The target is a chemoreceptor zinc-binding domain-containing protein from Aquitalea.

Target sequence (residues cited without a prefix): MNLEDALLLHFEMKLELRMAMLEGRKLDCAQIADACSCELGRWLQEEGRTNCAQYAAYLQLVENHRQFHLEAARVAELINQGQFDAASEALAVGPSRYSQLSSAVGSGIAELRKRLFQQFSH

Starting antibody Fv (heavy chain H: and light chain L:, each numbered sequentially): VH: EVQLVESGGGLVQPGGSLRLSCAASGFTVKNGYMNWVRQAPGKGLEWVGEIRSEFAGSTTHYAESVKGRFTISRDDSKNSLYLQMNSLKTEDTAVYYCARMIWSMDSEFGGFGPFDPWGQGTTVTVSS VL: DIVMTQTPLSLSVTPGQPASISCKSSQSLLFRDGGNFLNWVLQKPGQSPQRLIYEASNRASGVPDRFSGSGSGTDFTLKISRVEAEDVGVYYCMQDMKGYTFGQGTKLEIK

Computed backbone of the complex, before any changes:
């Protein structure tokens, strides 16, 4: 798995939360909370740890990614309880914790891609 | 670097069957929403159906015009998407595209969009 | 099913002049969080379709800033501030709220 896939999967989470509300589906909050089971989480524990553990950006990404999954699971619980207005506020662009963590994770992935490219360049 | 390549198009008689393939490289197909979109000669784009990501439960959904006749599947070991078309009609004549549909875009850092990438298409002709 | 209606279906523009394409949906595409399930796709002559605008107003990577999307709910607009020769093709709006539905397409030509 490459970090391009990690970015795509990271941003898919908001789509899944929206679609669950739109389609009236229940979400697996425990699965969403488990940062280690997603592809980015596995990469961070394996290749990411081996190649990037020396970077402060790696440690920050690990923590932001863990917090992102916890916040996504919190939103998923609101959705499962039918609290769609609260869930939609939690996903709001800019001021929400979800959006801030999402941006931090995206920035962290981009930073690690840059450092890995420099590390293996000519 | 992300690429989709369709194949399996051809000429078939009404009532016949055909299977289209879509080989992906540069990304993992089970991690995205994969779609078939068709374009009849001289006409606009028409969505055919989707298979959702593994995260979303790999469910399939179809346009009403093809429901019951077309089946979408995914082979994760070959990183490939398939469209099985049965009971073909002349109005199924089109160029068939596979396309990934995924939301970007809480981030400035990626070139992600809802139909990225599209394949180059494969032509299906249903004619007596 | 959600019906997407584009106007005009054909547009002929002098290079350097603006262009505007309207898209109307039969149902609101506005979600509770303020986002819209509306996209714009361009198909250049002899090419596969390509992404242009997502979530009503966001440009896909590599799309020039002369393209802009606006609107919410049922009424959406794509604008090209100054049309160039490379902008020739068919523009489609597309909803992705319930399945996917394309508008009829708007063919843009240069005068």
């Amino acid at each position: 798995m490459n970090l391009e896939d990690a970015l795509l999967l990271h941003f898919e989470m908001k789509l899944e939360l929206r679609m669950a509300m739109l389609e009236g589906r229940k979400l697996d909050c425990a699965q969403i909370a488990d940062a280690c089971s997603c592809e980015l989480g596995r990469w961070l524990q394996e290749e990411g740890r081996t190649n990037c553990a020396q970077y402060a950006a790696y440690l920050q990404l690990v923590e932001n990614h863990r917090q992102f999954h916890l916040e996504a699971a919190r939103v998923a619980e609101l959705i499962n309880q039918g609290q769609f207005d609260a869930a939609s506020e939690a996903l709001a662009v800019g001021p929400s914790r979800y959006s801030q963590l999402s941006s931090a994770v995206g920035s962290g992935i981009a930073e690690l891609r840059k450092r890995l490219f420099q590390q293996f360049s000519h | 670097e992300v690429q989709l390549v369709e194949s399996g198009g051809g000429l078939v008689q009404p009532g016949g069957s055909l299977r289209l393939s879509c080989a992906a490289s540069g990304f993992t197909v089970k991690n995205g929403y994969m779609n078939w979109v068709r374009q009849a000669p001289g006409k606009g784009l028409e969505w055919v159906g989707e298979i959702r990501s593994e995260f979303a439960g790999s469910t399939t959904h179809y346009a009403e015009s093809v429901k019951g006749r077309f089946t979408i599947s995914r082979d994760d070991s070959k990183n490939s998407l398939y469209l099985q078309m049965n009971s073909l009609k002349t109005e199924d004549t089109a160029v068939y595209y596979c396309a990934r549909m995924i939301w970007s875009m809480d981030s400035e850092f990626g070139g992600f969009g809802p139909f990225d990438p599209w394949g180059q298409g494969t032509t299906v002709t249903v004619s007596s | 099913d959600i019906v997407m209606t584009q106007t005009p279906l054909s547009l002929s523009v002098t290079p350097g002049q603006p262009a505007s394409i309207s898209c109307k949906s039969s149902q609101s595409l506005l979600f509770r969080d303020g986002g819209n399930f509306l996209n714009w796709v361009l198909q250049k002559p002899g090419q596969s379709p390509q992404r242009l605008i997502y979530e009503a107003s966001n440009r896909a990577s590599g799309v020039p800033d002369r393209f802009s999307g606006s609107g919410s709910g049922t009424d959406f607009t794509l604008k090209i501030s100054r049309v160039e020769a490379e902008d020739v093709g068919v523009y489609y709006c597309m909803q992705d709220m319930k399945g996917y539905t394309f508008g009829q397409g708007t063919k843009l030509e240069i005068k």

Every structure and binding outcome described here is predicted by computation, and none has been measured.

## Candidate 1: H:F109Q

The substitution H:F109Q, in CDR-H3, ranks about level with the starting design, which remains the reference, the best design so far. The phenylalanine rests against target S107, whereas the glutamine finds no lasting partner. That packing appears to contribute little.

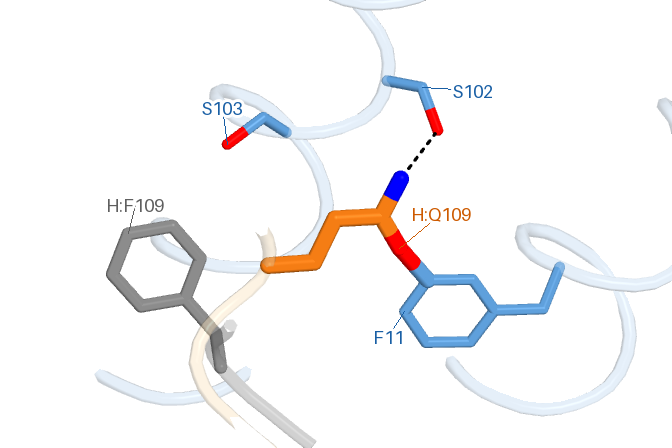
H:F109Q near target F11, S102 and S103, with the old side chain gray, the new one orange and target residues blue. These views use one predicted model apiece and draw its polar contacts as dashes; only those that persist from model to model count as bonds in the text.

## Candidate 2: L:F31T

With L:F31T in CDR-L1, predicted affinity is far lower. The phenylalanine covers R18, M21 and L22, while threonine reaches only R18, to which it hydrogen-bonds. Packing of L:F37 on L22 and of H:Y33 on E16 also disappears. A small polar group seems a poor replacement for a ring over this largely nonpolar patch.

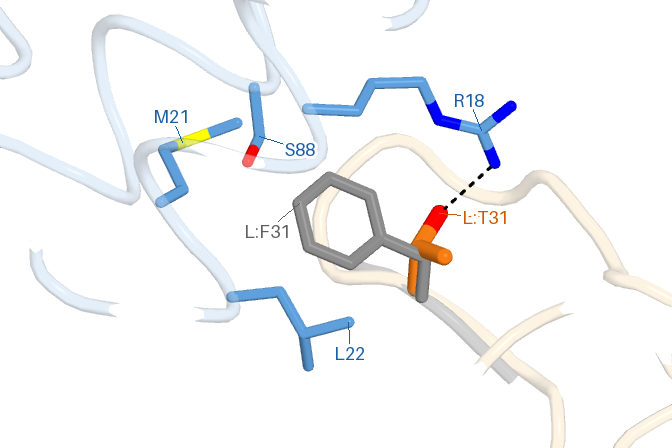
L:F31T with target R18, M21, L22 and S88.

## Candidate 3: L:D33A and L:F37V

The CDR-L1 pair L:D33A and L:F37V ranks far lower than the reference. Originally, the aspartate forms a salt bridge with R18 and touches S88, and the phenylalanine lies against R18 and L22. The candidate cannot be placed reliably on the target, so its contacts are unknown. Lost charge pairing and packing around R18 are plausible causes, but their shares cannot be separated.

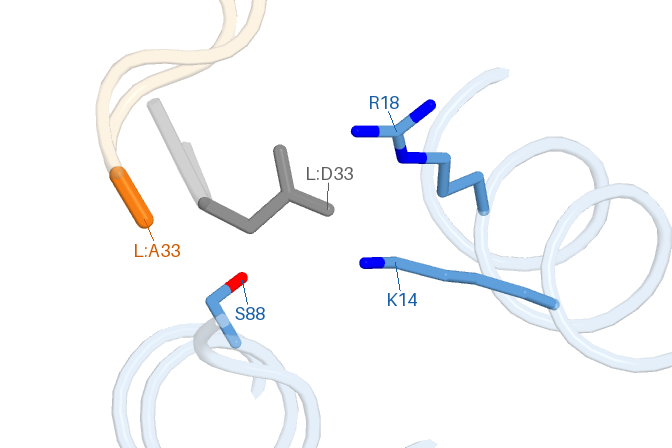
L:D33A overlaid on the reference pose, beside target K14, R18 and S88.

## Candidate 4: L:R32P

Predicted affinity is essentially unchanged by L:R32P in CDR-L1, and the reference stays. Proline gives up the arginine's salt bridge to D85 and its packing on F84, and only grazes S88. New contacts of H:F55 with E12 and L:D33 with L91 may compensate, or the bridge may be worth little.

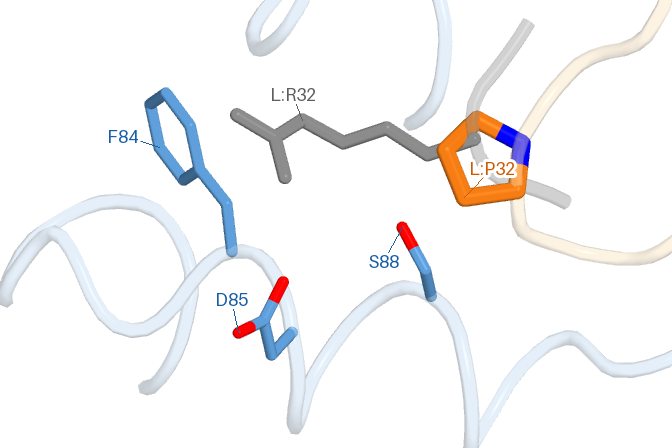
L:R32P with target F84, D85 and S88.

## Candidate 5: H:I102Y

H:I102Y, in CDR-H3, ranks alongside the reference and is not kept. The isoleucine touches L8, but the tyrosine makes no stable contact. Meanwhile H:M105 gains packing on L7 and H:F55 on E12, possibly offsetting the loss.

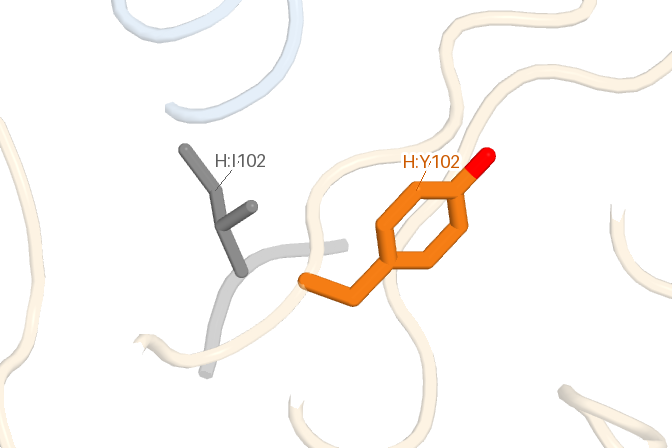
H:I102Y, with no target residue near enough to draw.

## Candidate 6: H:R52K and L:F31M

When H:R52K in CDR-H2 accompanies L:F31M in CDR-L1, predicted affinity is much lower. Methionine retains the ring's partners, R18, M21 and L22. Lysine, although still positive, loses the arginine's salt bridge to E23. Elsewhere H:Y33 stops packing on E16 and H:S104 meets F11. Arginine's longer reach may matter, but methionine could also fit its patch less well, and neither substitution is tested alone.

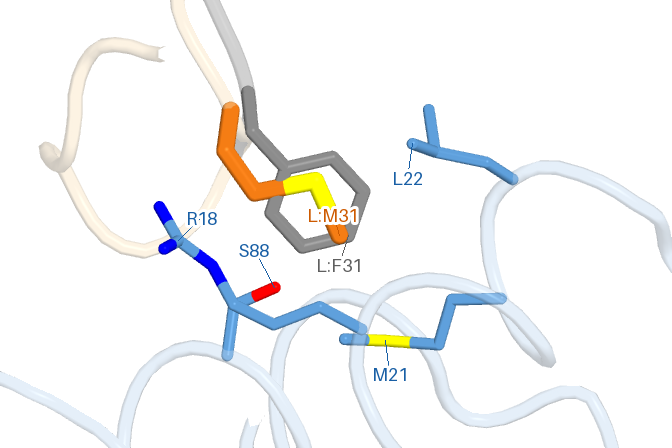
L:F31M with target R18, M21, L22 and S88.

## Candidate 7: H:A56K and H:R100L

The combination of H:A56K in CDR-H2 and H:R100L in CDR-H3 ranks lower. Where alanine only brushes E12 and E16, lysine forms a salt bridge with E16, and leucine preserves the arginine's contact with L8. The binder shifts, however: H:F55 leaves M13 and E16, and H:F109 meets target H10. The added bridge evidently does not outweigh the other effects of the pair.

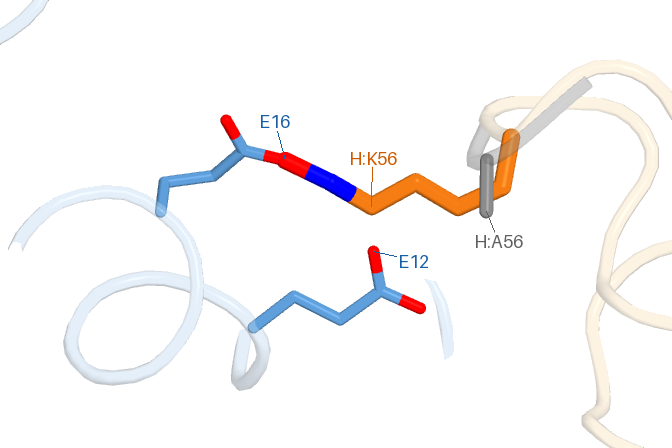
H:A56K with target E12 and E16.

## Candidate 8: H:D106E

Lengthening a CDR-H3 acid through H:D106E makes no appreciable difference to the ranking, so the reference stands. Aspartate scarcely reaches F11, while glutamate packs against F11 and S102. A charged side chain may gain little from lying beside a nonpolar ring.

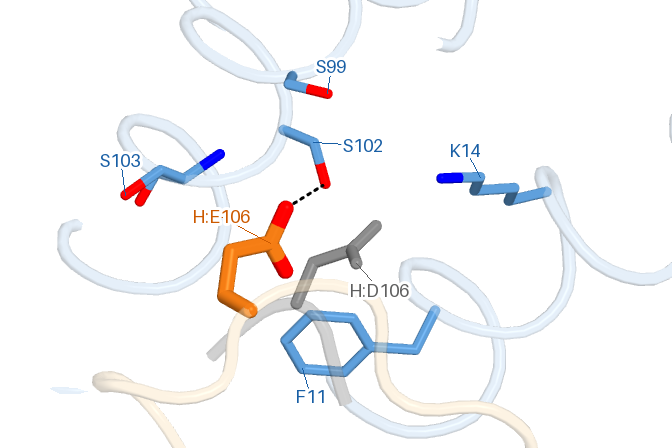
H:D106E with target F11, K14, S99, S102 and S103.

## Candidate 9: H:N31Y

Predicted affinity is higher with H:N31Y in CDR-H1, and this candidate becomes the reference. Asparagine touches L9 and hydrogen-bonds to E39. Tyrosine trades that bond for packing across D5, L8, L9 and E39, and H:F55 gains contact with E12. The broad ring probably suits a helical surface where leucines lie among acids.

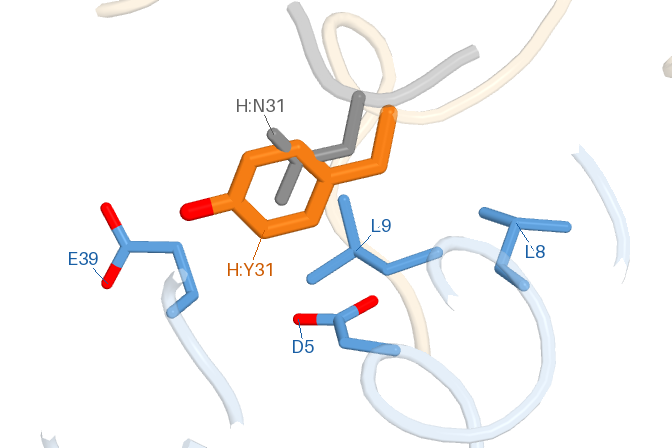
H:N31Y with target D5, L8, L9 and E39.

## Candidate 10: H:Y33W and H:E54K

Adding H:Y33W in CDR-H1 and H:E54K in CDR-H2 gives a candidate that ranks higher, and both pass into the reference. Tryptophan keeps the tyrosine's packing on L15 but releases E16 and hydrogen-bonds to E12 instead. H:D106 also settles against F11. Neither residue at H:54 holds a steady contact, though reversing its charge could help near an acidic helix. Either substitution, or both, may account for the gain.

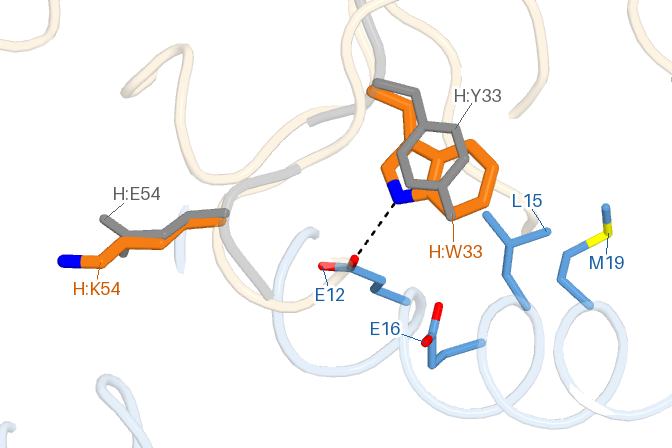
H:Y33W and H:E54K with target E12, L15, E16 and M19.

## Candidate 11: H:P114G

H:P114G, in CDR-H3, ranks higher and is carried forward as the new reference. Neither proline nor glycine engages the target, but the pose changes. H:K30 gains a salt bridge to E39, H:F55 reaches L9, and H:K54 comes near the like-charged R42. Contacts of H:V2 with E4, H:G26 with N2 and H:F27 with L8 are lost. The benefit is presumably indirect, with glycine's flexible backbone letting the loop seat differently.

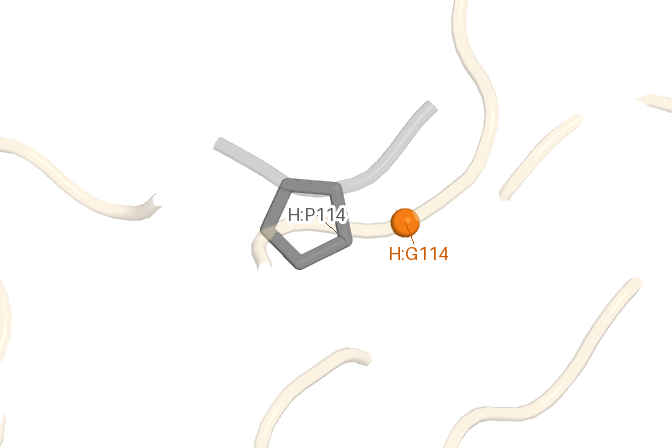
H:P114G, with no target residue within drawing distance.

## Candidate 12: H:F55S

After H:F55S in CDR-H2, predicted affinity is about the same, and the reference is retained. The ring spans L9, E12, M13 and E16, whereas serine offers just a hydrogen bond to E12. That bond, together with the separation of H:K54 from R42, may balance the lost packing. An extensive contact is not necessarily an essential one.

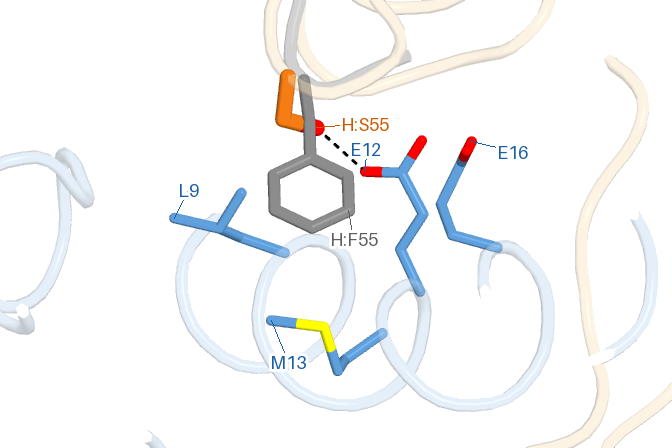
H:F55S with target L9, E12, M13 and E16.

## Candidate 13: H:W103G

The CDR-H3 substitution H:W103G ranks lower. Tryptophan hydrogen-bonds to the backbone of L8 and nestles among L8, F11, E12 and L15, and glycine keeps none of this. The H:K30 bridge to E39 also goes, while H:V2, H:G26 and H:Y31 regain earlier contacts. These apparently cannot replace an indole that supplies both nonpolar bulk and a hydrogen-bond donor.

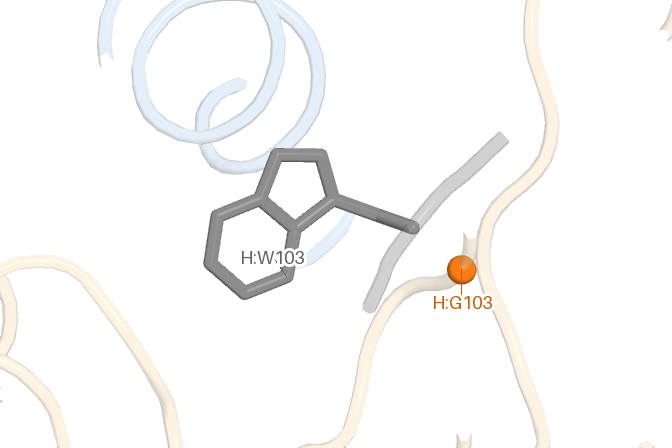
H:W103G, with no target residue close enough to show.

## Candidate 14: L:F31W and L:F37I

Together, L:F31W and L:F37I in CDR-L1 lower the predicted affinity. Tryptophan holds M21 and L22 but loses the phenylalanine's contact with R18, while isoleucine still touches L22. Among other adjustments, L:R32 leaves S88 and H:F55 leaves L9. The patch seems sensitive to shape as well as hydrophobicity, although the cost cannot be assigned to one substitution.

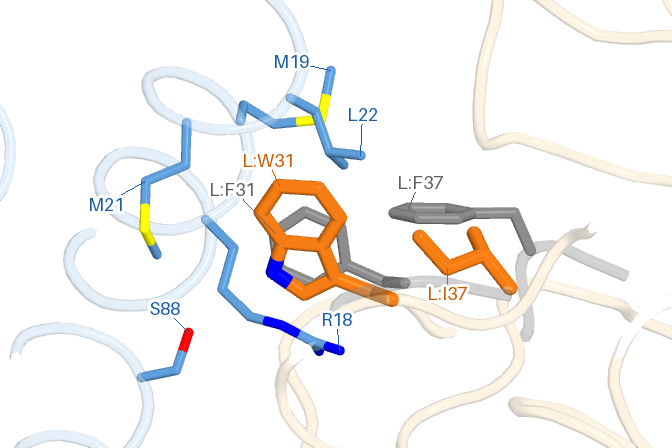
L:F31W and L:F37I with target R18, M19, M21, L22 and S88.

## Candidate 15: H:W103R

The candidate bearing H:W103R in CDR-H3 ranks lower than the reference. Arginine packs on F11 and L15 and forms a salt bridge with E12, but lacks the tryptophan's packing and hydrogen bond at L8. H:M105 also loses L7 and L8, while H:E108 gains a backbone hydrogen bond with K14. Charge pairing appears insufficient to repay the weaker coverage of these leucines.

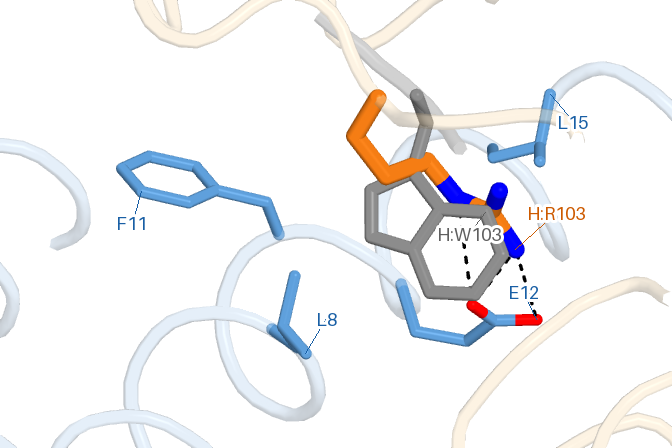
H:W103R with target L8, F11, E12 and L15.

## Candidate 16: H:Y31K and H:W103K

Predicted affinity is far lower with H:Y31K in CDR-H1 and H:W103K in CDR-H3. Both lysines find acids: H:K31 pairs with D5 and E39, and H:K103 with E12. Yet the tyrosine's contact with M1 and the tryptophan's hold on L8 and F11 vanish, as do the links from H:T28 to D5 and H:K30 to E39. The new bridges may partly displace existing interactions, and flexible, strongly hydrated lysines are unlikely to reproduce aromatic packing.

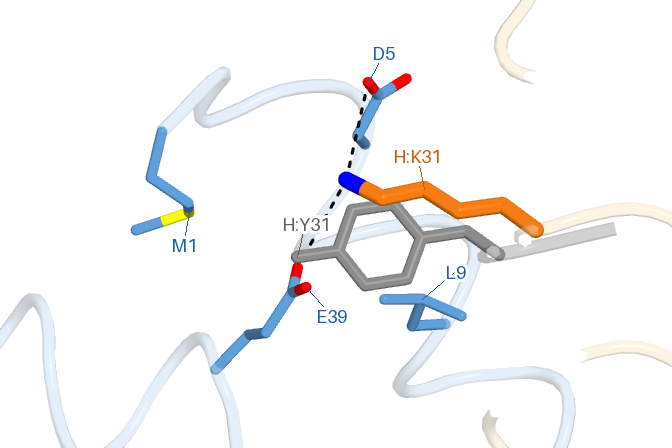
H:Y31K with target M1, D5, L9 and E39.

## Candidate 17: H:S53N and H:M105F

H:S53N in CDR-H2, combined with H:M105F in CDR-H3, ranks far lower. Asparagine preserves the serine's hydrogen bond to E12, and phenylalanine keeps the methionine's contacts with L8 and F11 but misses L7. Elsewhere H:Y31 gains L9 and L:R32 loses S88. These modest changes do not explain so large a drop.

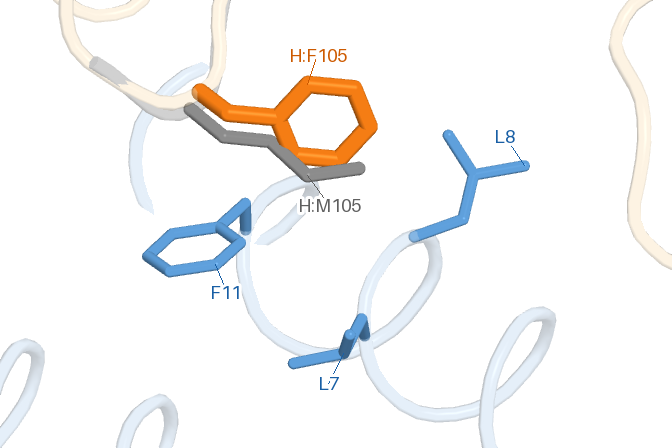
H:M105F with target L7, L8 and F11.

## What the predictions favor

The best design is candidate 11, which carries H:N31Y, H:Y33W, H:E54K and H:P114G and ranks far higher than the start, with a confidently predicted interface.

Final sequence: VH: EVQLVESGGGLVQPGGSLRLSCAASGFTVKYGWMNWVRQAPGKGLEWVGEIRSKFAGSTTHYAESVKGRFTISRDDSKNSLYLQMNSLKTEDTAVYYCARMIWSMDSEFGGFGGFDPWGQGTTVTVSS VL: DIVMTQTPLSLSVTPGQPASISCKSSQSLLFRDGGNFLNWVLQKPGQSPQRLIYEASNRASGVPDRFSGSGSGTDFTLKISRVEAEDVGVYYCMQDMKGYTFGQGTKLEIK

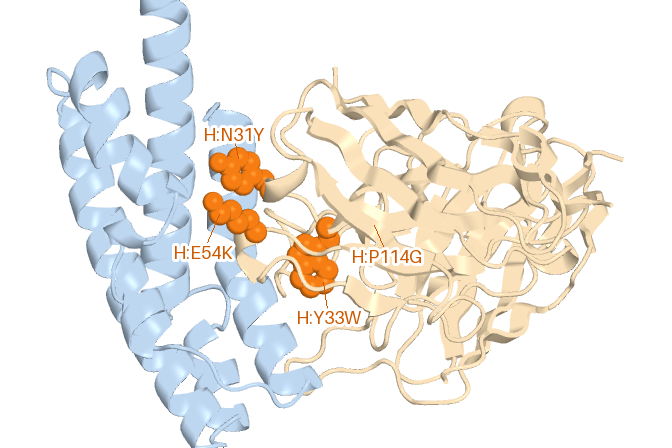
The whole final complex, with the target pale blue, the binder pale orange and side chains that differ from the start as orange spheres.

The predictions favor aromatic and other nonpolar side chains along the target helix from D5 to E23, supported by well-placed polar groups. In the heavy chain, this means tyrosine at H:31 against D5 and E39, and tryptophan at H:103 over L8, F11, E12 and L15. Tryptophan at H:33 and lysine at H:54 are favored as a pair, and glycine at H:114 helps without a direct contact. In the light chain, phenylalanine at L:31 is preferred over R18, M21 and L22.

On the evidence of paired substitutions only, it is also safer to keep H:R52 opposite E23, L:D33 opposite R18, L:F37 on L22, the small H:S53 beside E12 and the flexible H:M105 on L7, L8 and F11. Positions H:55, H:102, H:106, H:109 and L:32 each tolerate the one replacement tried.

The changes to avoid are shrinking the rings at L:31 and H:103 and trading interface aromatics for positive charges. Although the target presents many acids, every candidate whose substituted residue forms a new salt bridge with one has lower predicted affinity.